# Fitting an antibody to a DUF4177 protein

The target is a DUF4177 domain-containing protein, possibly represented here by a single domain. Its binding site spans several strands, neighbouring loops and part of a helix. The binder is an antibody Fv, made of VH and VL chains. All structures and binding outcomes here are computed predictions, and none comes from an experiment.

Target sequence: MGSWKDYYQPQLKKIVYAINRPNLIKLIEDHEKRGWEQASEIKEYGYGLGILMIFEKGEKKHASNS

Starting design: VH: EVQLQQSGTVLARPGASVKMSCEASGYTFTDYLMHWLKKRPGQGLEWIGTINPEFGDTSYNQRFKGKAKLTAVTSTSTAYMELSSLTNEDSAVYYCTRDEPDEFLHAAMAYWGQGTTLTVSS VL: DIQMTQTTSSLSASLGDRVTISCRASQDIGSYLTWYQQKPDGTVKLLIYYASRLHSGVPSRFSGSGSGTDYSLTISNLEQEDVANYFCQQVKSSPVTFGGGTKLEIK

Co-folded model of the target and the binder:
Amino acid sequence: MGSWKDYYQPQLKKIVYAINRPNLIKLIEDHEKRGWEQASEIKEYGYGLGILMIFEKGEKKHASNS
Amino acid sequence: EVQLQQSGTVLARPGASVKMSCEASGYTFTDYLMHWLKKRPGQGLEWIGTINPEFGDTSYNQRFKGKAKLTAVTSTSTAYMELSSLTNEDSAVYYCTRDEPDEFLHAAMAYWGQGTTLTVSS
Amino acid sequence: DIQMTQTTSSLSASLGDRVTISCRASQDIGSYLTWYQQKPDGTVKLLIYYASRLHSGVPSRFSGSGSGTDYSLTISNLEQEDVANYFCQQVKSSPVTFGGGTKLEIK
């Protein structure tokens, strides 16, 4: 229970999906503003266009040059 | 635990509309696509459509365009499907399912609701 | 639409057997094929994705194979809990479509 894993959240994954590329790009940009990163190429799927995006919780809390 | 709780059995007349629900729990509702499926006796499953609850963006099987309308309410973590202009061909069990995101795992439905039975009779 | 065909609608086998369930697509689906197990109580489990990749928590006696239009699910060392309906799904192109299923029974 009290392992170091409880302190750090695992990465989250989701498929950001749209019916066409311009809408997908807008959704990708909106997700990137919220800290999501692209993790695949844009692909055609059986229900449209999608891309895998990931969110790294707890990553890089600090990057200063102290 | 991930759960998809669907609304109860619906009895409807031809020409009516029905709206059924799928309440999600145990995960962040807006992070996952939701699929809707139709199952008629003696037939395989049919994909109706998919919704992204975060933005309400949808993709429909062309056979169900104009028949089905998918929506989602993020404040209650609930997806909805409305079926309009009902006929006896719409009598079926309807499922909501959650997509499991992975580079190769698209439309791979790891979590299923228990199903909603719709009966359309005159 | 891509038609998915499971020509065997039911299959009967003995405990410990190795069984193979076939699924054929009406055109090349590039290994974008998923296998599901539906238990008699109605619960559905994802077994195999991308034709041959085992979903987390699925016993290793399940395996998937095939390419192009012809795909198979193999269950080795059949157990009582494997009594279920098994169906395939293509996810290559819209609309995503399903096979009719193969019911597996233990005699």
């Amino acid at each position: 229970m009290g392992s170091w894993k409880d302190y750090y959240q695992p990465q989250l994954k989701k498929i950001v999906y749209a019916i066409n590329r311009p809408n997908l790009i807008k959704l990708i940009e909106d997700h990137e503003k919220r800290g999501w990163e692209q993790a695949s190429e844009i692909k055609e799927y059986g229900y449209g266009l999608g891309i895998l995006m990931i969110f790294e919780k707890g990553e890089k809390k600090h990057a200063s040059n102290s | 635990e991930v759960q998809l709780q669907q609304s109860g059995t619906v009895l409807a007349r031809p020409g009516a509309s029905v709206k059924m629900s799928c309440e999600a729990s145990g995960y962040t509702f807006t992070d996952y696509l939701m699929h809707w499926l139709k199952k008629r006796p003696g037939q395989g499953l049919e994909w109706i459509g998919t919704i992204n609850p975060e933005f309400g963006d949808t993709s429909y099987n062309q056979r169900f365009k104009g028949k089905a309308k998918l929506t989602a309410v993020t404040s209650t973590s609930t997806a909805y499907m409305e079926l309009s202009s009902l006929t006896n061909e719409d009598s079926a069990v309807y499922y909501c399912t959650r997509d499991e995101p992975d580079e190769f795992l698209h439309a791979a439905m790891a979590y299923w609701g228990q199903g909603t039975t719709l009966t359309v009779s005159s | 639409d891509i038609q998915m065909t499971q020509t065997t609608s039911s299959l009967s086998a003995s405990l410990g057997d190795r069984v193979t369930i076939s699924c054929r697509a009406s055109q090349d689906i590039g290994s974008y094929l998923t296998w599901y197990q539906q238990k008699p109580d109605g619960t559905v489990k994802l077994l195999i994705y991308y034709a041959s990749r085992l979903h987390s928590g699925v016993p290793s006696r399940f395996s998937g194979s095939g390419s192009g239009t012809d795909y198979s699910l193999t269950i080795s060392n059949l157990e009582q809990e494997d009594v279920a309906n098994y169906f395939c799904q293509q996810v290559k192109s819209s609309p995503v479509t399903f096979g009719g299923g193969t019911k597996l029974e233990i005699k």

Numbering runs sequentially along each chain rather than following an antibody scheme. Binder residues carry VH or VL, and all others belong to the target.

At the start, VH Leu33 rests on the target's strand residue Tyr17, while VH His35, VH Trp47 and VH Ala107 gather around its loop residue Tyr47. VL Val91 and VL Ser94 form backbone hydrogen bonds with Gly46. Each mutant is built from the best design so far, called the parent, and compared with it.

## VH asparagine 52 to methionine, VL valine 91 to tyrosine

Problem: Would you expect these replacements to loosen the binder's hold on the target?

Solution: Yes, the predicted hold loosens, so the parent stays. In the parent, VH Asn52 grazes Tyr17 and VL Val91 bonds to Gly46 through its backbone. The mutant cannot be placed reliably, and neither replacement can be blamed alone.

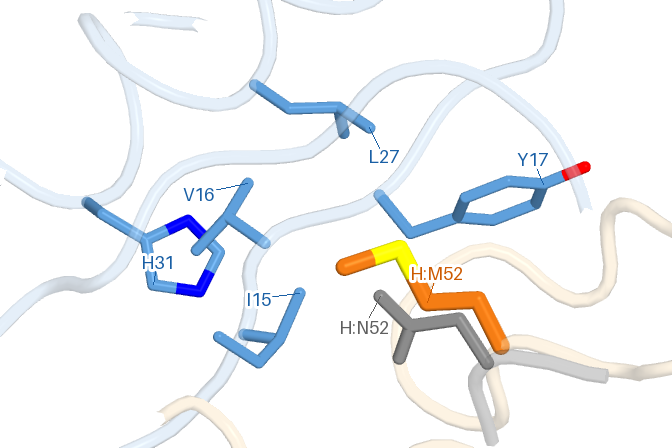
VH asparagine 52 to methionine is laid onto the parent's pose near Tyr17 and Leu27, with the old side chain gray, the new one orange and target residues blue. These views use one predicted model apiece and draw its polar contacts as dashes; the text goes by what most predictions agree on, which may be fewer bonds.

## VL valine 96 to leucine

Problem: Does this replacement give the target a stronger partner than the parent?

Solution: No, a weaker one is predicted, and it is set aside. VL Val96 lies against Gly46. Leucine is similarly hydrophobic but longer, and without a dependable model of the mutant complex, the contacts do not explain the loss.

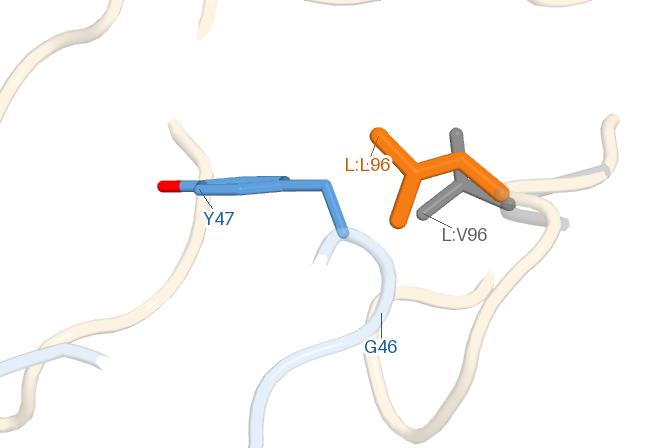
VL valine 96 to leucine is overlaid on the parent's pose beside Gly46 and Tyr47.

## VH aspartate 99 to histidine, VH alanine 107 to arginine

Problem: Should we expect this pair to leave binding intact, or change it?

Solution: Predicted binding changes for the worse, and the pair is dropped. VH Asp99 skims Ile15 and Tyr47, and VH Ala107 sits against Tyr47. Added bulk and a more positive charge may disturb this region, although the mutant's placement is uncertain.

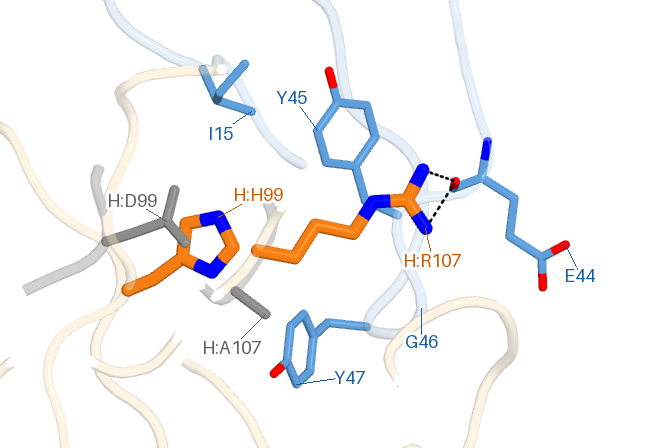
VH aspartate 99 to histidine and VH alanine 107 to arginine appear with Ile15, Tyr45 and Tyr47.

## VH histidine 106 to leucine, VL valine 91 to asparagine

Problem: Would you expect this mutant to hold the target more loosely?

Solution: Yes, its computed hold is looser, and the parent remains. VH His106 has no lasting target contact, whereas VL Val91 bonds to Gly46. Asparagine could make the same backbone bond, but its polar side chain may fit the surroundings less well. No trustworthy pose is available to check this.

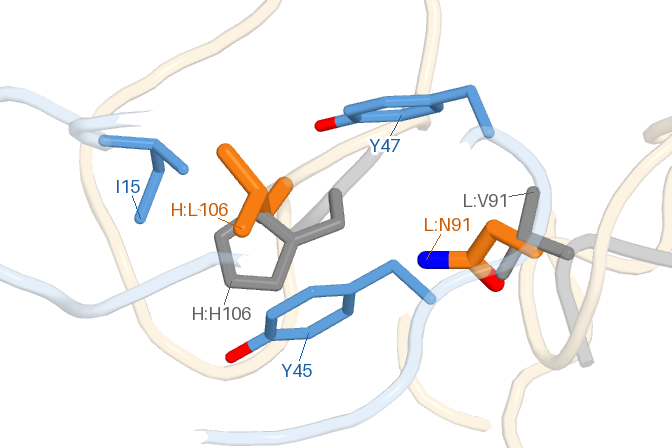
VH histidine 106 to leucine and VL valine 91 to asparagine are laid onto the parent's pose near Ile15, Tyr45 and Tyr47.

## VH phenylalanine 55 to tyrosine, VL lysine 92 to tyrosine

Problem: Do these tyrosines make a stronger partner for the target?

Solution: No, the prediction is a weaker partner, so neither is kept. VH Phe55 leans on Leu27 and His31, while VL Lys92 brushes Tyr45 and Gly46. A hydroxyl can be costly to bury, but this mutant has no clear binding arrangement, and either replacement could be responsible.

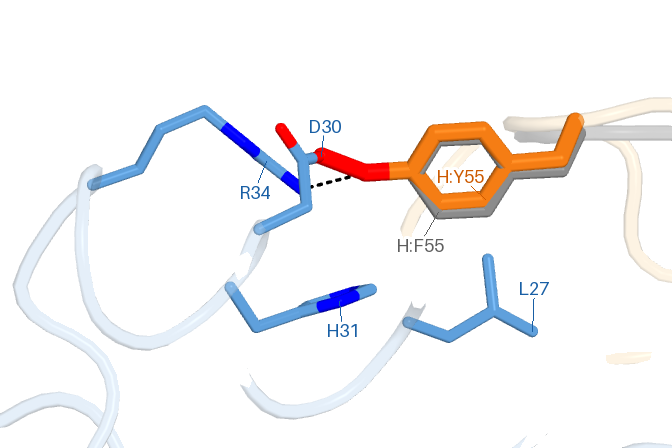
VH phenylalanine 55 to tyrosine is shown with Leu27, His31 and Arg34.

## VH leucine 33 to isoleucine, VH threonine 50 to alanine, VH aspartate 99 to lysine

Problem: Should these replacements preserve binding, or alter it?

Solution: They are predicted to worsen it and are discarded. VH Leu33 meets Tyr17, while VH Thr50 and VH Asp99 lightly touch Tyr47. Branching, polarity and charge all change around these target rings, and no reliable pose helps separate the effects.

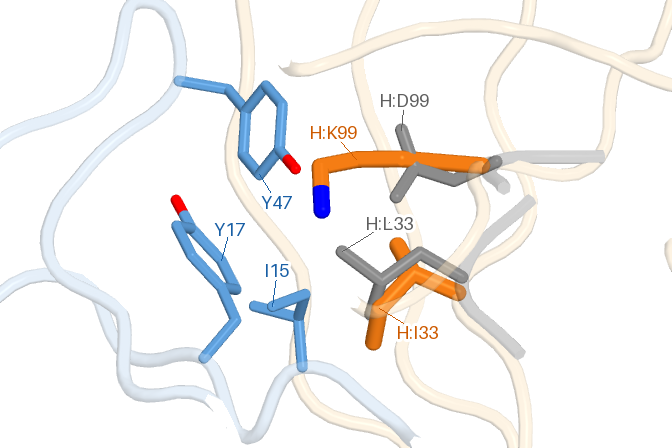
VH leucine 33 to isoleucine and VH aspartate 99 to lysine are overlaid on the parent's pose near Ile15, Tyr17 and Tyr47.

## VH proline 101 to phenylalanine, VH histidine 106 to glycine, VL tyrosine 32 to aspartate

Problem: Would you expect this combination to loosen the binder's grip?

Solution: No, it tightens the predicted grip, and the mutant becomes the parent. VL Tyr32 has no steady target partner, but the negatively charged VL Asp32 forms a salt bridge with Lys43. VH Phe101 lies on Ile15, where proline meets both Lys14 and Ile15. VH Gly106 just reaches Tyr45, whereas histidine makes no lasting contact.

Nearby, VH Leu105 gains a backbone hydrogen bond to Tyr45, perhaps because glycine lets the loop bend, and VL Ser94 settles against Gly46. Charge pairing and loop fit plausibly both help, but the credit belongs to the set.

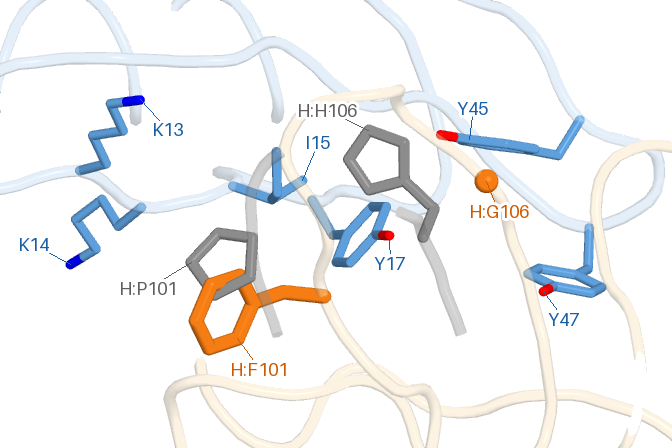
VH proline 101 to phenylalanine and VH histidine 106 to glycine appear with Lys14, Ile15 and Tyr45.

## VH threonine 58 to leucine, VL aspartate 32 to tryptophan, VL valine 91 to tyrosine

Problem: Does the target get a stronger partner from these larger side chains?

Solution: No, a far weaker one is predicted, and the parent stands. VH Thr58 only grazes Ile19, but VL Asp32 pairs with Lys43, and VL Val91 now contacts Tyr47 as well as Gly46. Tryptophan cannot keep the salt bridge, and tyrosine may crowd the target loop. The mutant's pose is unresolved, so the cause remains an inference.

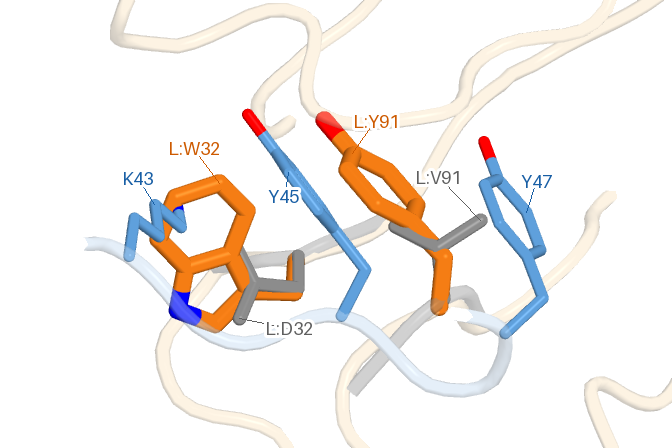
VL valine 91 to tyrosine and VL aspartate 32 to tryptophan are laid onto the parent's pose near Lys43, Tyr45 and Tyr47.

## VH alanine 107 to arginine

Problem: Should we expect this replacement alone to leave binding intact, or change it?

Solution: Computed binding changes for the worse, so alanine stays. VH Ala107 now rests on Tyr45, and arginine reaches both Tyr45 and Tyr47. The contacts alone do not explain the loss. Confining a long, charged side chain may cost more than the extra packing returns.

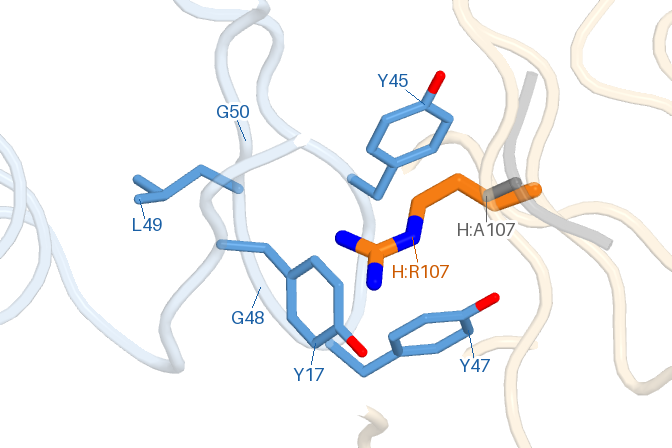
VH alanine 107 to arginine is shown with Tyr17, Tyr45 and Tyr47.

## VH leucine 33 to valine

Problem: Would you expect valine here to loosen the hold?

Solution: Yes, the modelled hold loosens, and the parent is retained. VH Leu33 spans Tyr17, Ile19 and Tyr47 in this parent, while the shorter valine reaches only Tyr17. It may be giving up hydrophobic contact that nothing else in this mutant restores.

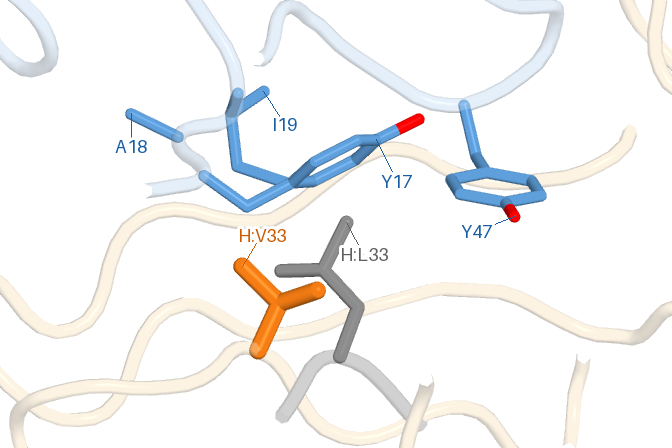
VH leucine 33 to valine appears beside Tyr17, Ile19 and Tyr47.

## VH leucine 33 to proline, VH asparagine 52 to methionine

Problem: Can you tell whether this pair gives the target a stronger partner than the parent?

Solution: Yes, a stronger partner is predicted, and both replacements carry forward. VH Pro33 keeps Tyr17 but gives up Ile19 and Tyr47, just as valine does. However, VH Met52 packs against Tyr17 and Ile19, which asparagine only skims. Its flexible, nonpolar chain may take over the coverage of this patch. Neither replacement is tested alone, and the same methionine appears in an earlier losing pair, so context seems to matter.

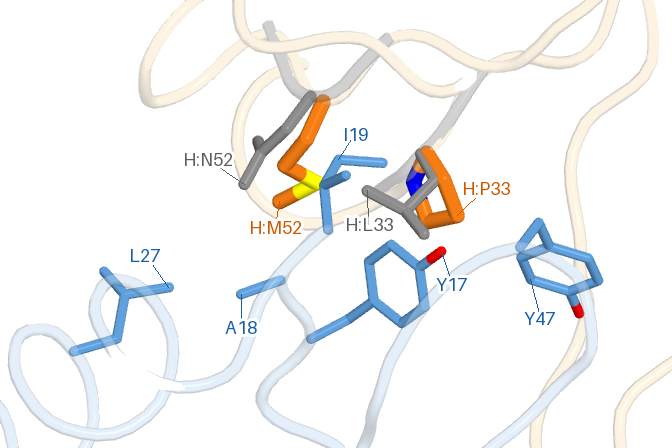
VH leucine 33 to proline and VH asparagine 52 to methionine are shown with Tyr17, Ile19 and Tyr47.

## VH aspartate 31 to asparagine, VH aspartate 57 to tyrosine

Problem: Should replacing these aspartates leave binding as it is, or change it?

Solution: Predicted binding becomes far worse, so both aspartates stay. VH Asp31 forms a salt bridge with Lys14, which neutral asparagine cannot reproduce. VH Asp57 lies on Ile19 and hydrogen-bonds to Asn23, an arrangement a bulky ring may upset. With no credible pose for the mutant, the share of each is unknown.

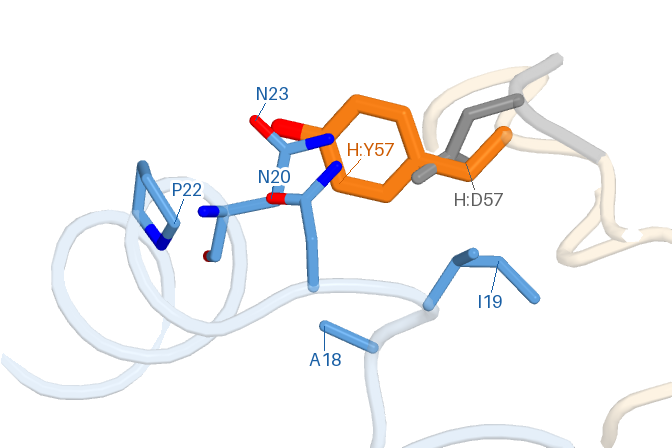
VH aspartate 57 to tyrosine is overlaid on the parent's pose near Ile19, Asn20 and Asn23.

## VL valine 96 to leucine in the current parent

Problem: Would you expect this replacement to loosen the present parent's hold?

Solution: No, it tightens the predicted hold and is adopted. VL Val96 touches Gly46 and Tyr47, while leucine touches only Gly46. Elsewhere, VH Tyr32 gains packing with Tyr17, VH Pro33 reaches Tyr47, and VH Ser59 bonds to the Tyr47 backbone. In exchange, VH Asp99 loses its packing with Tyr47, and VH Phe101 leaves Tyr17 and Tyr45.

The benefit may come from a resettling of the whole interface. Since this same replacement weakens the starting design's predicted binding, its value depends on the other residues present.

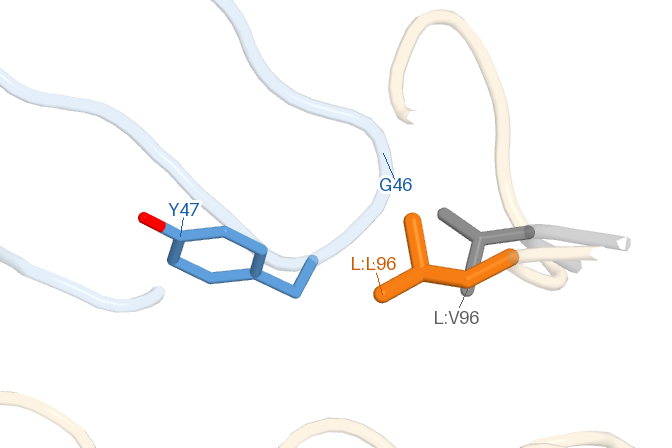
VL valine 96 to leucine appears with Gly46 and Tyr47.

## VH proline 33 to tryptophan, VH methionine 52 to tryptophan, VH phenylalanine 55 to lysine

Problem: Is this mutant a stronger partner for the target than its parent?

Solution: No, it is computed to be far weaker and is dropped. VH Pro33 and VH Met52 together cover Tyr17, Ile19 and Tyr47, while VH Phe55 lies along the helix at Asn23, Lys26 and Leu27. The tryptophans may overfill their space, and lysine may be repelled by Lys26, although no dependable pose confirms either idea.

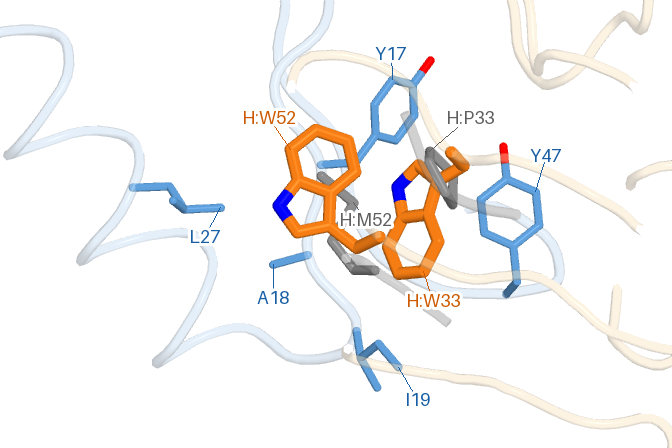
VH proline 33 to tryptophan and VH methionine 52 to tryptophan are shown with Tyr17, Ile19, Leu27 and Tyr47.

## VH proline 33 to glycine

Problem: Should we expect glycine here to leave binding intact, or change it?

Solution: Modelled binding becomes much worse, and proline stays. VH Pro33 fits against Tyr17 and Tyr47, whereas glycine keeps no steady target contact. VH Tyr32 also loses Tyr17, VH Ser59 loses its bond to Tyr47, and VH Phe101 loses Lys13. Packing regained by VH Asp99 and VH Phe101 evidently does not compensate. Proline probably supplies both a compact contact surface and loop rigidity.

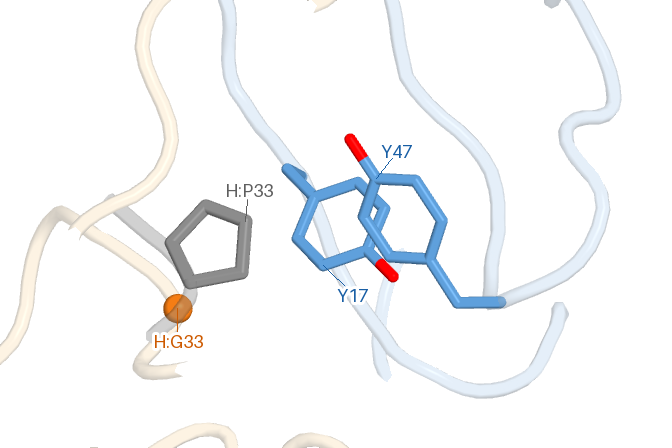
VH proline 33 to glycine appears beside Tyr17 and Tyr47.

## VH leucine 105 to serine, VL serine 93 to leucine

Problem: Would you expect this exchange to loosen the hold on the target?

Solution: Yes, the predicted hold loosens greatly, and the parent is kept. VH Leu105 nestles among Ile15, Lys43, Ile51 and Leu52, with a backbone hydrogen bond to Tyr45. Serine retains none of this, and VH Ala107 shifts from Tyr45 to Tyr47. VL Leu93 merely brushes Gly46, as the original serine does. Uncovering the hydrophobic patch is the likelier cause, though the replacements are not tested separately.

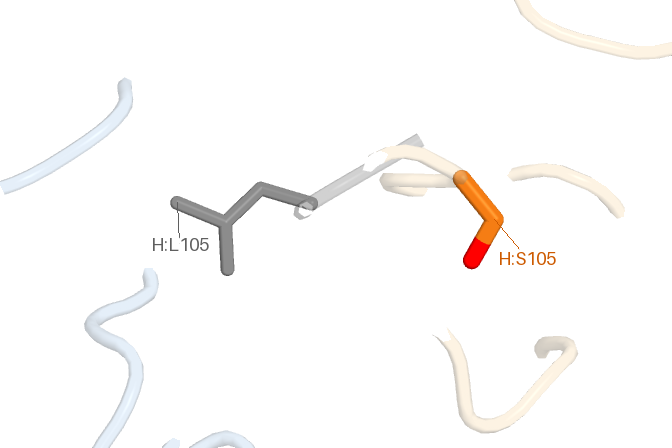
VH leucine 105 to serine is shown with the parent laid onto the mutant's pose and no target residue drawn.

## The resulting design and what the target wants

The best design carries VH leucine 33 to proline, VH asparagine 52 to methionine, VH proline 101 to phenylalanine, VH histidine 106 to glycine, VL tyrosine 32 to aspartate and VL valine 96 to leucine. Its predicted binding is far better than the starting design's, and its interface is modelled with confidence.

Final design: VH: EVQLQQSGTVLARPGASVKMSCEASGYTFTDYPMHWLKKRPGQGLEWIGTIMPEFGDTSYNQRFKGKAKLTAVTSTSTAYMELSSLTNEDSAVYYCTRDEFDEFLGAAMAYWGQGTTLTVSS VL: DIQMTQTTSSLSASLGDRVTISCRASQDIGSDLTWYQQKPDGTVKLLIYYASRLHSGVPSRFSGSGSGTDYSLTISNLEQEDVANYFCQQVKSSPLTFGGGTKLEIK

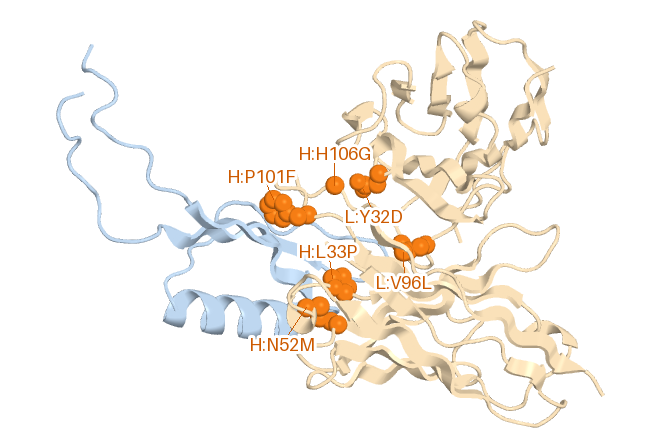
The whole final complex shows the target in pale blue and the binder in pale orange, with side chains that differ from the start as orange spheres.

The predictions favor well-fitted nonpolar side chains over the target's hydrophobic patches. Compact VH Pro33 and flexible VH Met52 cover Tyr17, Ile19 and Tyr47. VH Phe101 and VH Leu105 cover Ile15 and Leu52, and aromatic VH Phe55 lies on the helix.

They also favor acidic partners for the target's lysines: VH Glu103 for Lys13, VH Asp31 for Lys14 and VL Asp32 for Lys43, although none is tested alone. VH Asp57 and VH Asp99 add hydrogen bonds to Asn23 and Tyr47, respectively. The target loop from Tyr45 to Tyr47 appears to suit backbone hydrogen bonds from VH Leu105, VL Val91 and VL Ser94, with small VH Gly106 and VH Ala107 alongside.

The clearest things to avoid are glycine at VH 33 and arginine at VH 107. Combinations that remove the interface aspartates, shrink VH Leu105, replace VL Val91 or put tryptophans over Tyr17 are also predicted to bind less well. Leucine at VL 96 is favored only in the later parent, so a rejected replacement can deserve another look once the interface has changed.